Interviewer: The surface this nanobody covers is a patch of helices, strands and loops on cellulose synthase from Sphaerotilus sulfidivorans.

The target sequence is MPSVTESRQLATKRKNLQYPRKCHATIPRISGNRRHFCRIDKFSQLLQAMKRPTSDHEYHQQHQCSRQWRPFLFCLGQELAERLGPDGARALMRRLGGAMSRERPLPALELLPDLEAAMNALWSDMDWGWVELQDTGDALRIVHHCAPLDAAFGVSARAWSGALLEGAYEQWLKAAGAGDRLRVRQMPGSSSSPDTTLVFVLTS

The starting binder is QVQLQESGGGLVQPGGSLRLSCAASGTILSFLSRGWYRQAPGKERELVASIRSSGRTKYAESVEGRFTISRDNVKNTLYLQMNSLKPEDTAMYYCRDNLSNSWGQGTQVTVSS

Co-folded model of the target and the binder:
């Protein structure tokens, strides 16, 4: 086994070369709790995700999150869910989504298609997929395509990761004039494997 | 909060015309679905006309061809042009913001000679 230093240099210089270092040698604990290790056995899962895709669809899924950040975001998500529980993780994600939208505000717009186009310009700039806004008469339906959430946090995080988009859309719509009583909520069963489409509703 | 204020009602003779206005203020998405409803004495409130963000409109059968709903998103105002008015159009007319389920106080339309 190469040394820790040699392993990091090899991984940096020869991308997709076989190691990481063993996790207990190179990945520090995220908190003071002795049982909060980033799961070392997850390194094999990261290497599996780097394998050559077997379809165009699989290729695109593998490229929705930078390889530089993917292992960090996956481990971060696992730690947040473990420490905060699903409700806490959802609440954090809603706040983060709101903050992301506050940093990238929309211009004042008069029409729903113009609002949709402005949102899509921002999503495209971030490589976060695209959105379709649908006025159903009694609600505003929000369909977000190709979100990178599974690639970043893993499929197991679907219980809470969609709340990030709840917060993001809620912030933009509140700024556009939605009342404080209106909330953006992900619709039950709206995401499906392998599809990364998520559906939300703005309603009272 | 959403505030809706109707105006333009009044007394008119059969065959006459009125234009109702609904000014909206507060925290409202002015470009989403809204509608006009009416309630005659002793009857249930009924949809008269609605308009969606696409401009698509829907009318009660009893008013189709005579009434026209429109909106001005810059002024945050919803309109109902009522032509060829009949005595059975006599009612209190209400503006509704569908998303927030908010109602105005209403404006009376009375059609009689």
């Amino acid at each position: 086994m190469p040394s820790v230093t040699e392993s990091r240099q090899l991984a940096t210089k020869r991308k997709n070369l076989q190691y990481p270092r063993k996790c207990h040698a190179t990945i520090p604990r995220i908190s003071g709790n002795r049982r909060h290790f980033c799961r070392i056995d997850k390194f094999s899962q990261l290497l599996q995700a780097m394998k050559r895709p077997t379809s165009d669809h699989e290729y695109h899924q593998q490229h929705q999150c930078s390889r530089q950040w993917r292992p960090f975001l996956f481990c971060l998500g696992q730690e947040l869910a473990e420490r905060l529980g699903p409700d806490g993780a959802r609440a954090l994600m809603r706040r983060l989504g709101g903050a992301m939208s506050r940093e990238r505000p929309l211009p004042a717009l008069e029409l729903l298609p113009d609002l949709e186009a402005a949102m899509n310009a921002l999503w495209s700039d971030m490589d976060w997929g695209w959105v379709e806004l649908q006025d159903t008469g009694d609600a505003l339906r929000i369909v977000h395509h190709c979100a990178p959430l599974d690639a970043a946090f893993g499929v197991s995080a679907r219980a809470w990761s969609g709340a990030l988009l709840e917060g993001a859309y809620e912030q933009w719509l509140k700024a556009a004039g939605a009342g404080d009583r209106l909330r953006v909520r992900q619709m039950p069963g709206s995401s499906s494997s392998p599809d990364t489409t998520l559906v939300f509703v703005l309603t009272s | 909060q959403v505030q809706l204020q109707e105006s333009g009602g009044g007394l008119v003779q059969p065959g006459g015309s009125l234009r109702l206005s609904c000014a909206a203020s507060g925290t409202i998405l002015s470009f989403l679905s809204r509608g006009w409803y009416r309630q005659a004495p002793g009857k249930e409130r009924e949809l008269v006309a609605s308009i969606r963000s696409s401009g698509r409109t829907k009318y009660a059968e009893s008013v189709e061809g005579r009434f026209t709903i429109s909106r001005d998103n810059v002024k945050n105002t919803l309109y109902l042009q009522m032509n060829s008015l009949k005595p059975e159009d006599t009612a209190m007319y209400y503006c509704r913001d569908n998303l927030s389920n908010s109602w105005g106080q209403g404006t009376q339309v009375t059609v009689s000679s």

How should we read the comparisons?

Designer: All structures and binding outcomes here are computed, not measured. Each candidate is compared with the reference, the best design so far. Numbering is sequential along each chain, without an antibody scheme. Residues we name from 109 upward are the target's; the rest are the binder's.

Interviewer: In CDR1, I28 grazes target A176 and G177. Does the I28T variant bind more tightly than the starting design?

Designer: Yes, it is predicted to, and it becomes the reference. T28 forms a backbone hydrogen bond with G177, and binder N73 bonds to the E110 backbone. These bonds may anchor the binder better.

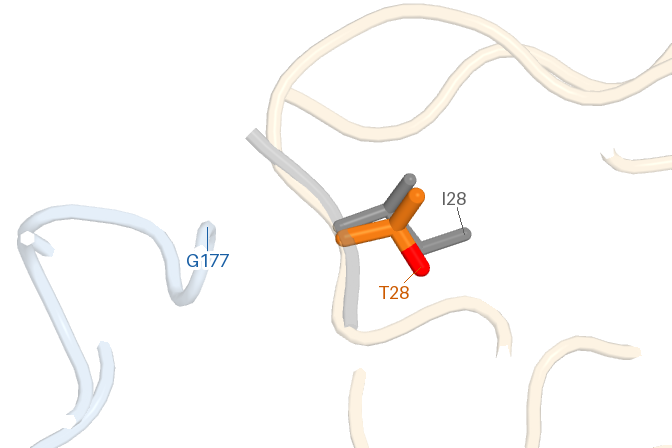
I28T beside target G177, with the old side chain gray, the new one orange and the target blue. Only one of the repeated predictions is pictured each time, with dashes for its possible hydrogen bonds; some don't hold up in repeat predictions, and the text doesn't count them.

Interviewer: F31 contacts E110, L111, L112 and L115; R52 in CDR2 hydrogen-bonds to the T136 backbone; L99 in CDR3 meets A139, L182 and L202. Does F31I/R52F/L99F disrupt association?

Designer: No, predicted association improves, and all three carry forward. The binder shifts, setting I31 against L112, L115 and L140, and F52 across D135 to G137. F99 contacts L173, A176 to A178 and L202, with a backbone bond to G179. Better hydrophobic fit is plausible, though no substitution is isolated.

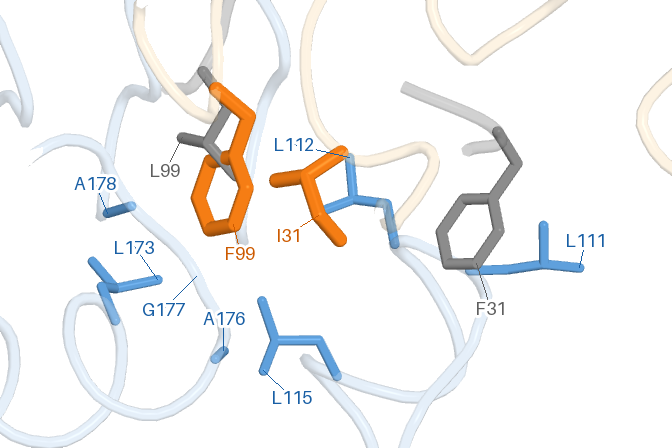
L99F and F31I near target L112, L115 and L173, with the old binder laid onto the new pose.

Interviewer: S30 only brushes E110 to L112. Does S30A leave binding intact?

Designer: Yes, modelled binding is essentially untouched, so the reference stays. A30 gains a backbone bond with E110, apparently to little effect.

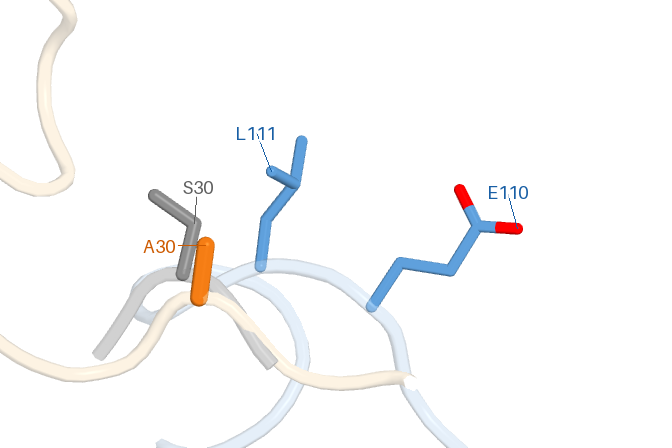
S30A beside target E110 and L111.

Interviewer: I31 sits among its target leucines, L32 contacts D135, A139 and L140, and S100 skims G177 to G179. Does I31N/L32W/S100Y bind more tightly?

Designer: No, predicted binding is far weaker, and the candidate is dropped. N31 meets L111, W32 meets L112 and L140, and Y100 meets G177 and A178, while binder S33 loses G137. Polar asparagine may suit the leucines poorly, but either bulky ring could contribute.

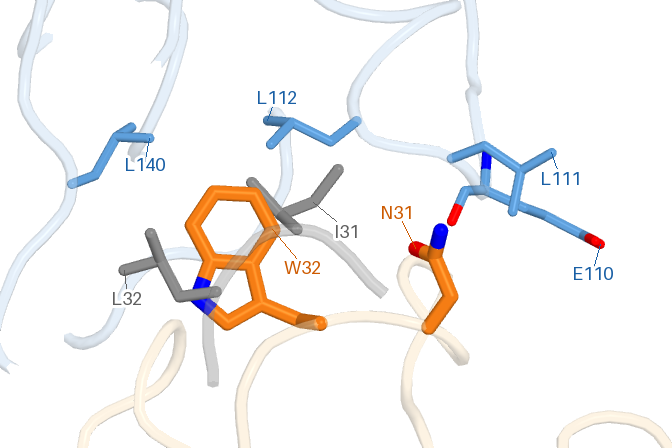
I31N and L32W near target L111, L112 and L140, with the old binder laid onto the new pose.

Interviewer: L29 touches E110, F52 covers D135 to G137, and N98 bonds to the G137 backbone and touches D138. Does L29M/F52Y/N98Y disrupt association?

Designer: Yes, severely in the prediction, so the reference stands. No reliable placement emerges. Losing the N98 bond is one possible cause.

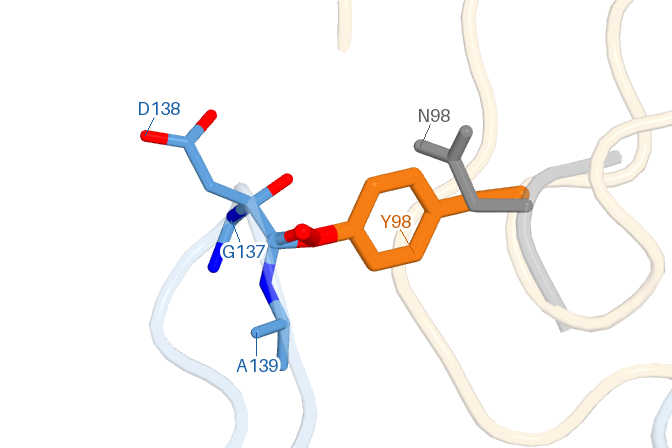
N98Y near target G137, D138 and A139.

Interviewer: L29 rests on E110, and S30 hardly reaches E110 to L112. Does L29T/S30R leave binding intact?

Designer: Yes, and predicted binding improves, making this the reference. T29 keeps the E110 contact, while R30 lies against L111 and makes a backbone bond with E110. Binder N101 gains L182, though S33 and S53 lose some contact. Since A30 makes the same bond without benefit, arginine's packing or the threonine may matter more.

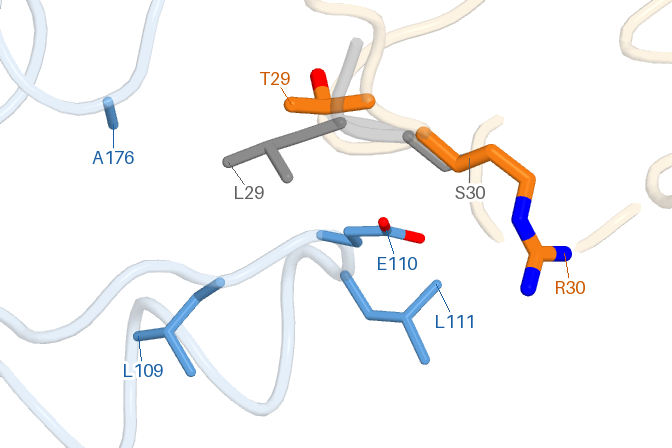
S30R and L29T near target L109, E110 and L111.

Interviewer: S33 hydrogen-bonds to D135 and G137, S100 skims G177 to G179, and N101 touches L182. Does S33P/S100N/N101D bind more tightly?

Designer: Yes, as modelled, and it becomes the reference. P33 rests on D135 and G137, N100 bonds to the G177 backbone, and D101 forms a salt bridge with R181. Binder R30 adds a backbone bond with L112. Charge pairing and a stiffer CDR1 could both help.

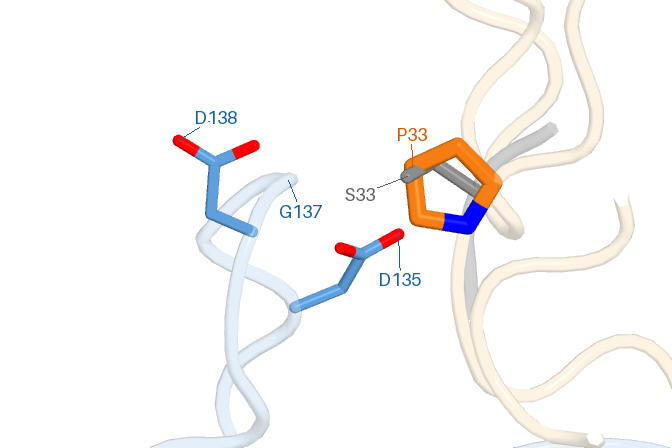
S33P near target D135, G137 and D138.

Interviewer: I31 nestles against L112, L115 and L140, and N98 bonds to G137. Does I31F/N98T disrupt association?

Designer: Yes, predicted association falls sharply, and neither is kept. Without a dependable structure, crowding at 31 or a lost bond at 98 are only guesses, especially as the starting binder accommodates F31.

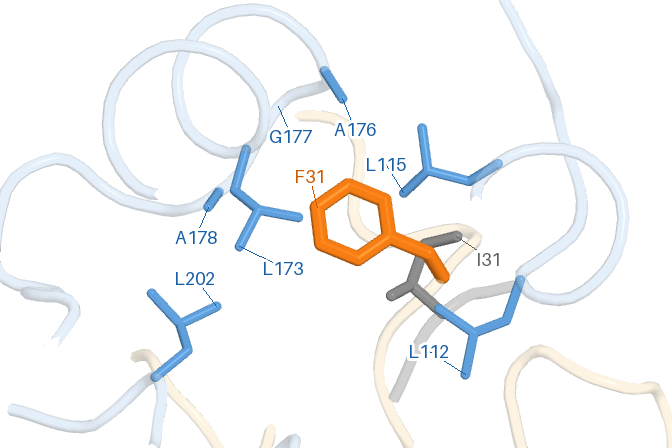
I31F near target L112, L115 and L173.

Interviewer: T29 touches E110, R30 holds E110 to L112, and F99 lies by L173, A176 to G179 and L202. Does T29L/R30S/F99I leave binding intact?

Designer: No, modelled binding is badly impaired, so the reference holds. The candidate's position is uncertain; both loops may lose their fit.

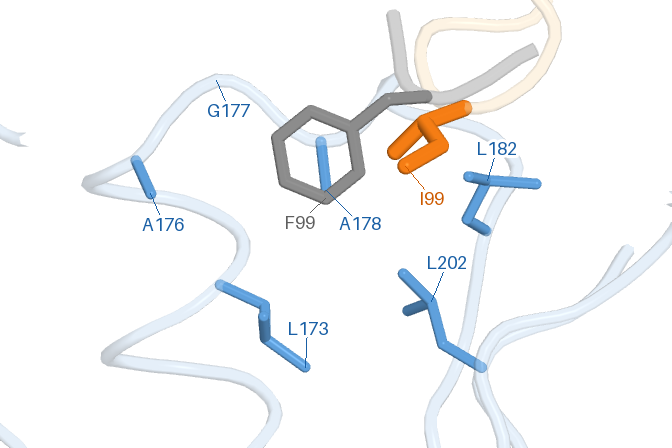
F99I near target L173, A176 and L202, overlaid on the earlier pose.

Interviewer: Besides that packing, F99 has a backbone bond with G179. Does F99P alone bind more tightly?

Designer: No, it is predicted to bind far less tightly and is discarded. No trustworthy arrangement appears. Proline lacks both the aromatic ring and a backbone NH, so packing and bonding could suffer.

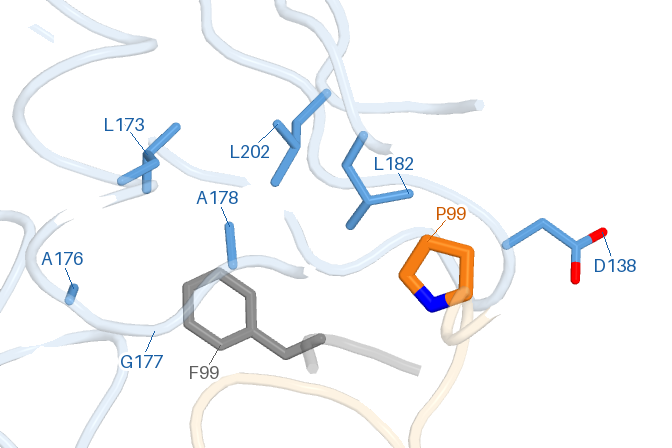
F99P near target L173, A178 and L202, overlaid on the earlier pose.

Interviewer: T28 now hydrogen-bonds to E110, T29 touches it too, and P33 rests on D135 and G137. Does T28L/T29H/P33S disrupt association?

Designer: No, predicted association is about the same, and the reference stays. L28 has no lasting contact, H29 meets G177, and S33 bonds to D135 and G137. Binder Y37 gains a bond to D138, while R30 loses its backbone bonds. Gains and losses seem to cancel.

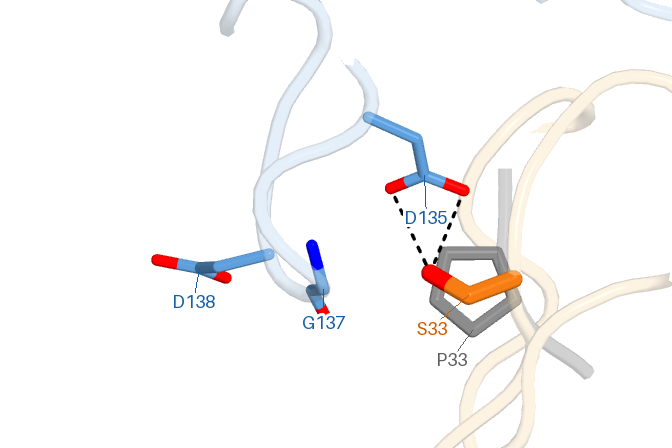
P33S near target D135, G137 and D138.

Interviewer: F99 spans L173, A176 to G179 and L202. Does the reversion F99L leave binding intact?

Designer: No, computed binding is far worse, so F99 stays. The variant has no reliable placement. Leucine serves in the starting binder, but the shifted arrangement probably depends on the larger ring.

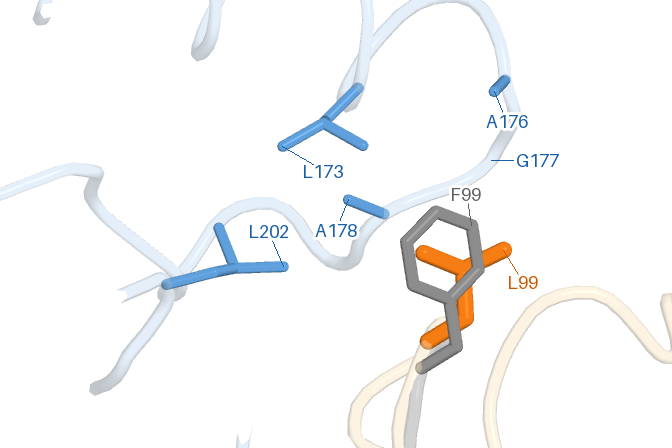
F99L near target L173, A176 and L202.

Interviewer: R30 bonds to E110 and L112 and lies against L111; L32 contacts D135, A139 and L140. Does R30I/L32Y bind more tightly?

Designer: No, far less tightly by prediction, and it is set aside. Its contacts are uncertain. Branching at 30 might disturb backbone pairing, or tyrosine might crowd the site.

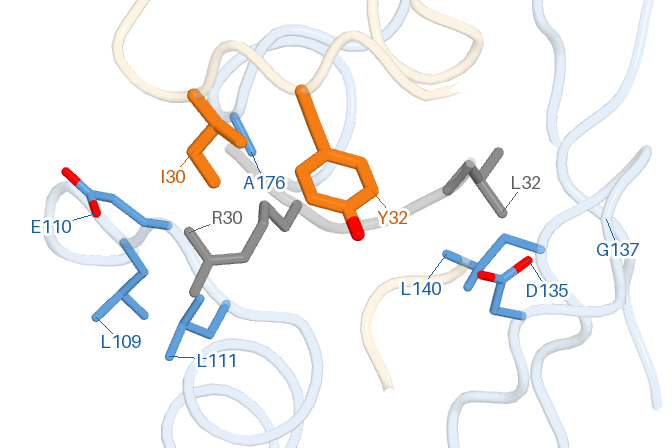
R30I and L32Y near target L111, D135 and L140, overlaid on the earlier pose.

Interviewer: T29 leans on E110. Does T29L alone disrupt association?

Designer: Yes, greatly in the model, so T29 stays. No clear binding arrangement emerges. Earlier references carry L29, so the effect seems to depend on context; the contacts don't explain it.

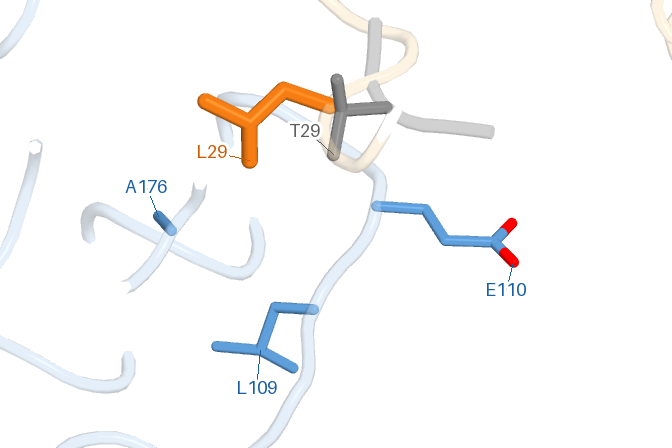
T29L near target L109, E110 and A176, overlaid on the earlier pose.

Interviewer: D101 pairs with R181. Does D101P leave binding intact?

Designer: No, predicted binding suffers heavily, and D101 stays. The complex is uncertain, but proline cannot form the salt bridge and may also distort CDR3.

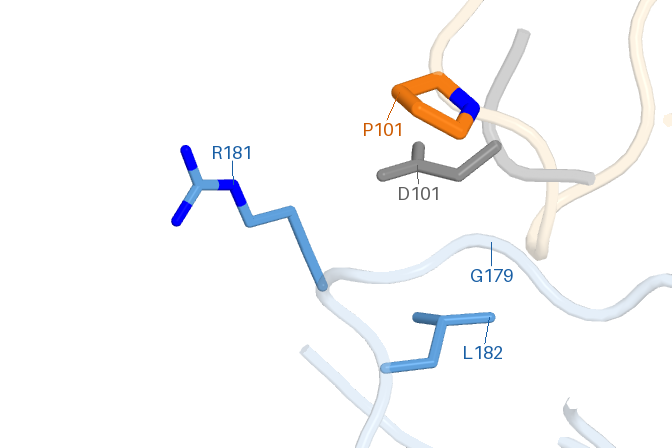
D101P near target G179, R181 and L182.

Interviewer: T29 contacts E110, while P33 and F52 share the D135 to G137 stretch. Does T29S/P33F/F52Y bind more tightly?

Designer: No, modelled binding is much weaker, and none is kept. S29 scarcely reaches E110, F33 meets G137 and D138 with a backbone bond to D135, and Y52 keeps the F52 contacts. Binder R30 loses its L112 bond and I31 loses L112 and L140, suggesting that CDR1 is displaced.

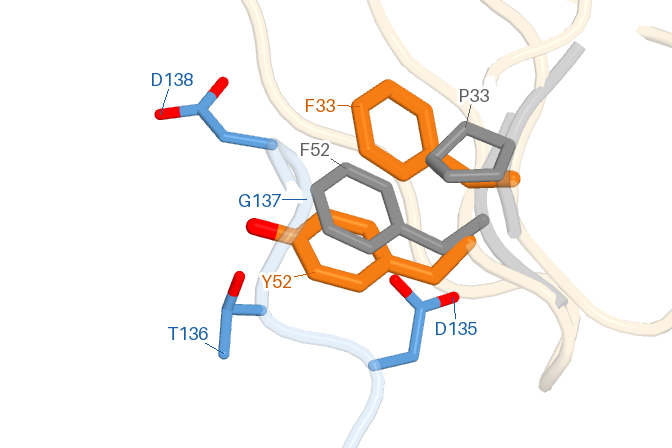
F52Y and P33F near target D135 to D138.

Interviewer: F99 occupies the patch around L173 and L202, and D101 pairs with R181. Does F99I/D101G disrupt association?

Designer: Yes, the predicted loss is large, and the reference stands. No credible placement appears, plausibly because both ring and charge are gone.

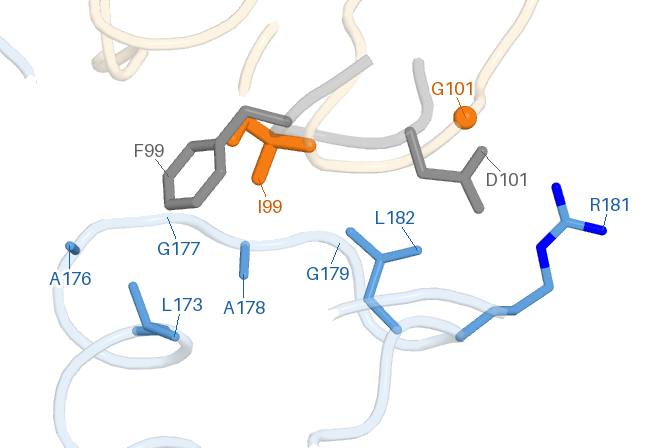
F99I and D101G near target L173, R181 and L202, overlaid on the earlier pose.

Interviewer: Which design is best overall?

Designer: The one carrying I28T/L29T/S30R/F31I/S33P/R52F/L99F/S100N/N101D. It is predicted to bind far better than the start, with a confidently modelled interface.

Its sequence is QVQLQESGGGLVQPGGSLRLSCAASGTTTRILPRGWYRQAPGKERELVASIFSSGRTKYAESVEGRFTISRDNVKNTLYLQMNSLKPEDTAMYYCRDNFNDSWGQGTQVTVSS

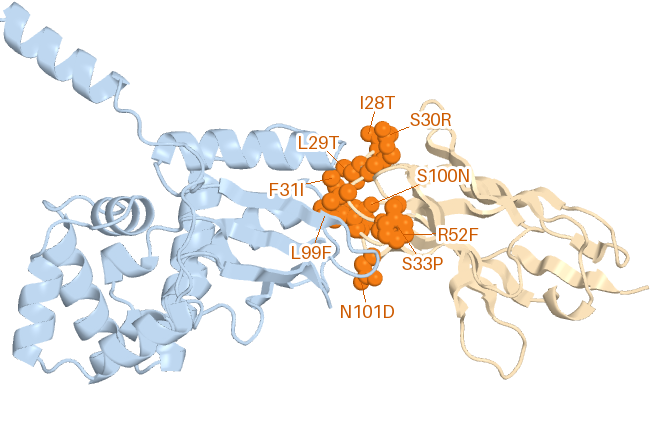
The final complex, with the target pale blue, the binder pale orange and the changed side chains as orange spheres.

Interviewer: What does this target want from a binder?

Designer: The predictions favor hydrophobic packing edged with polar bonds. The clearest case is phenylalanine at binder position 99, against target L173, A176 and L202. Aliphatic I31 and L32 cover L112, L115 and L140, while P33 and F52 cover D135 to G137, though their support comes from combined substitutions, and serine can serve at 33.

Around that core, they favor threonines at 28 and 29 beside E110, R30 pairing its backbone with E110 and L112, small hydrogen-bonding side chains at 53, 98 and 100, and an acidic residue at 101 facing R181. In this setting they disfavor leucine or proline at 99, leucine at 29 and proline at 101. Candidates with aromatics at 32 or 33, or without N98, also fare badly, although those changes never appear alone.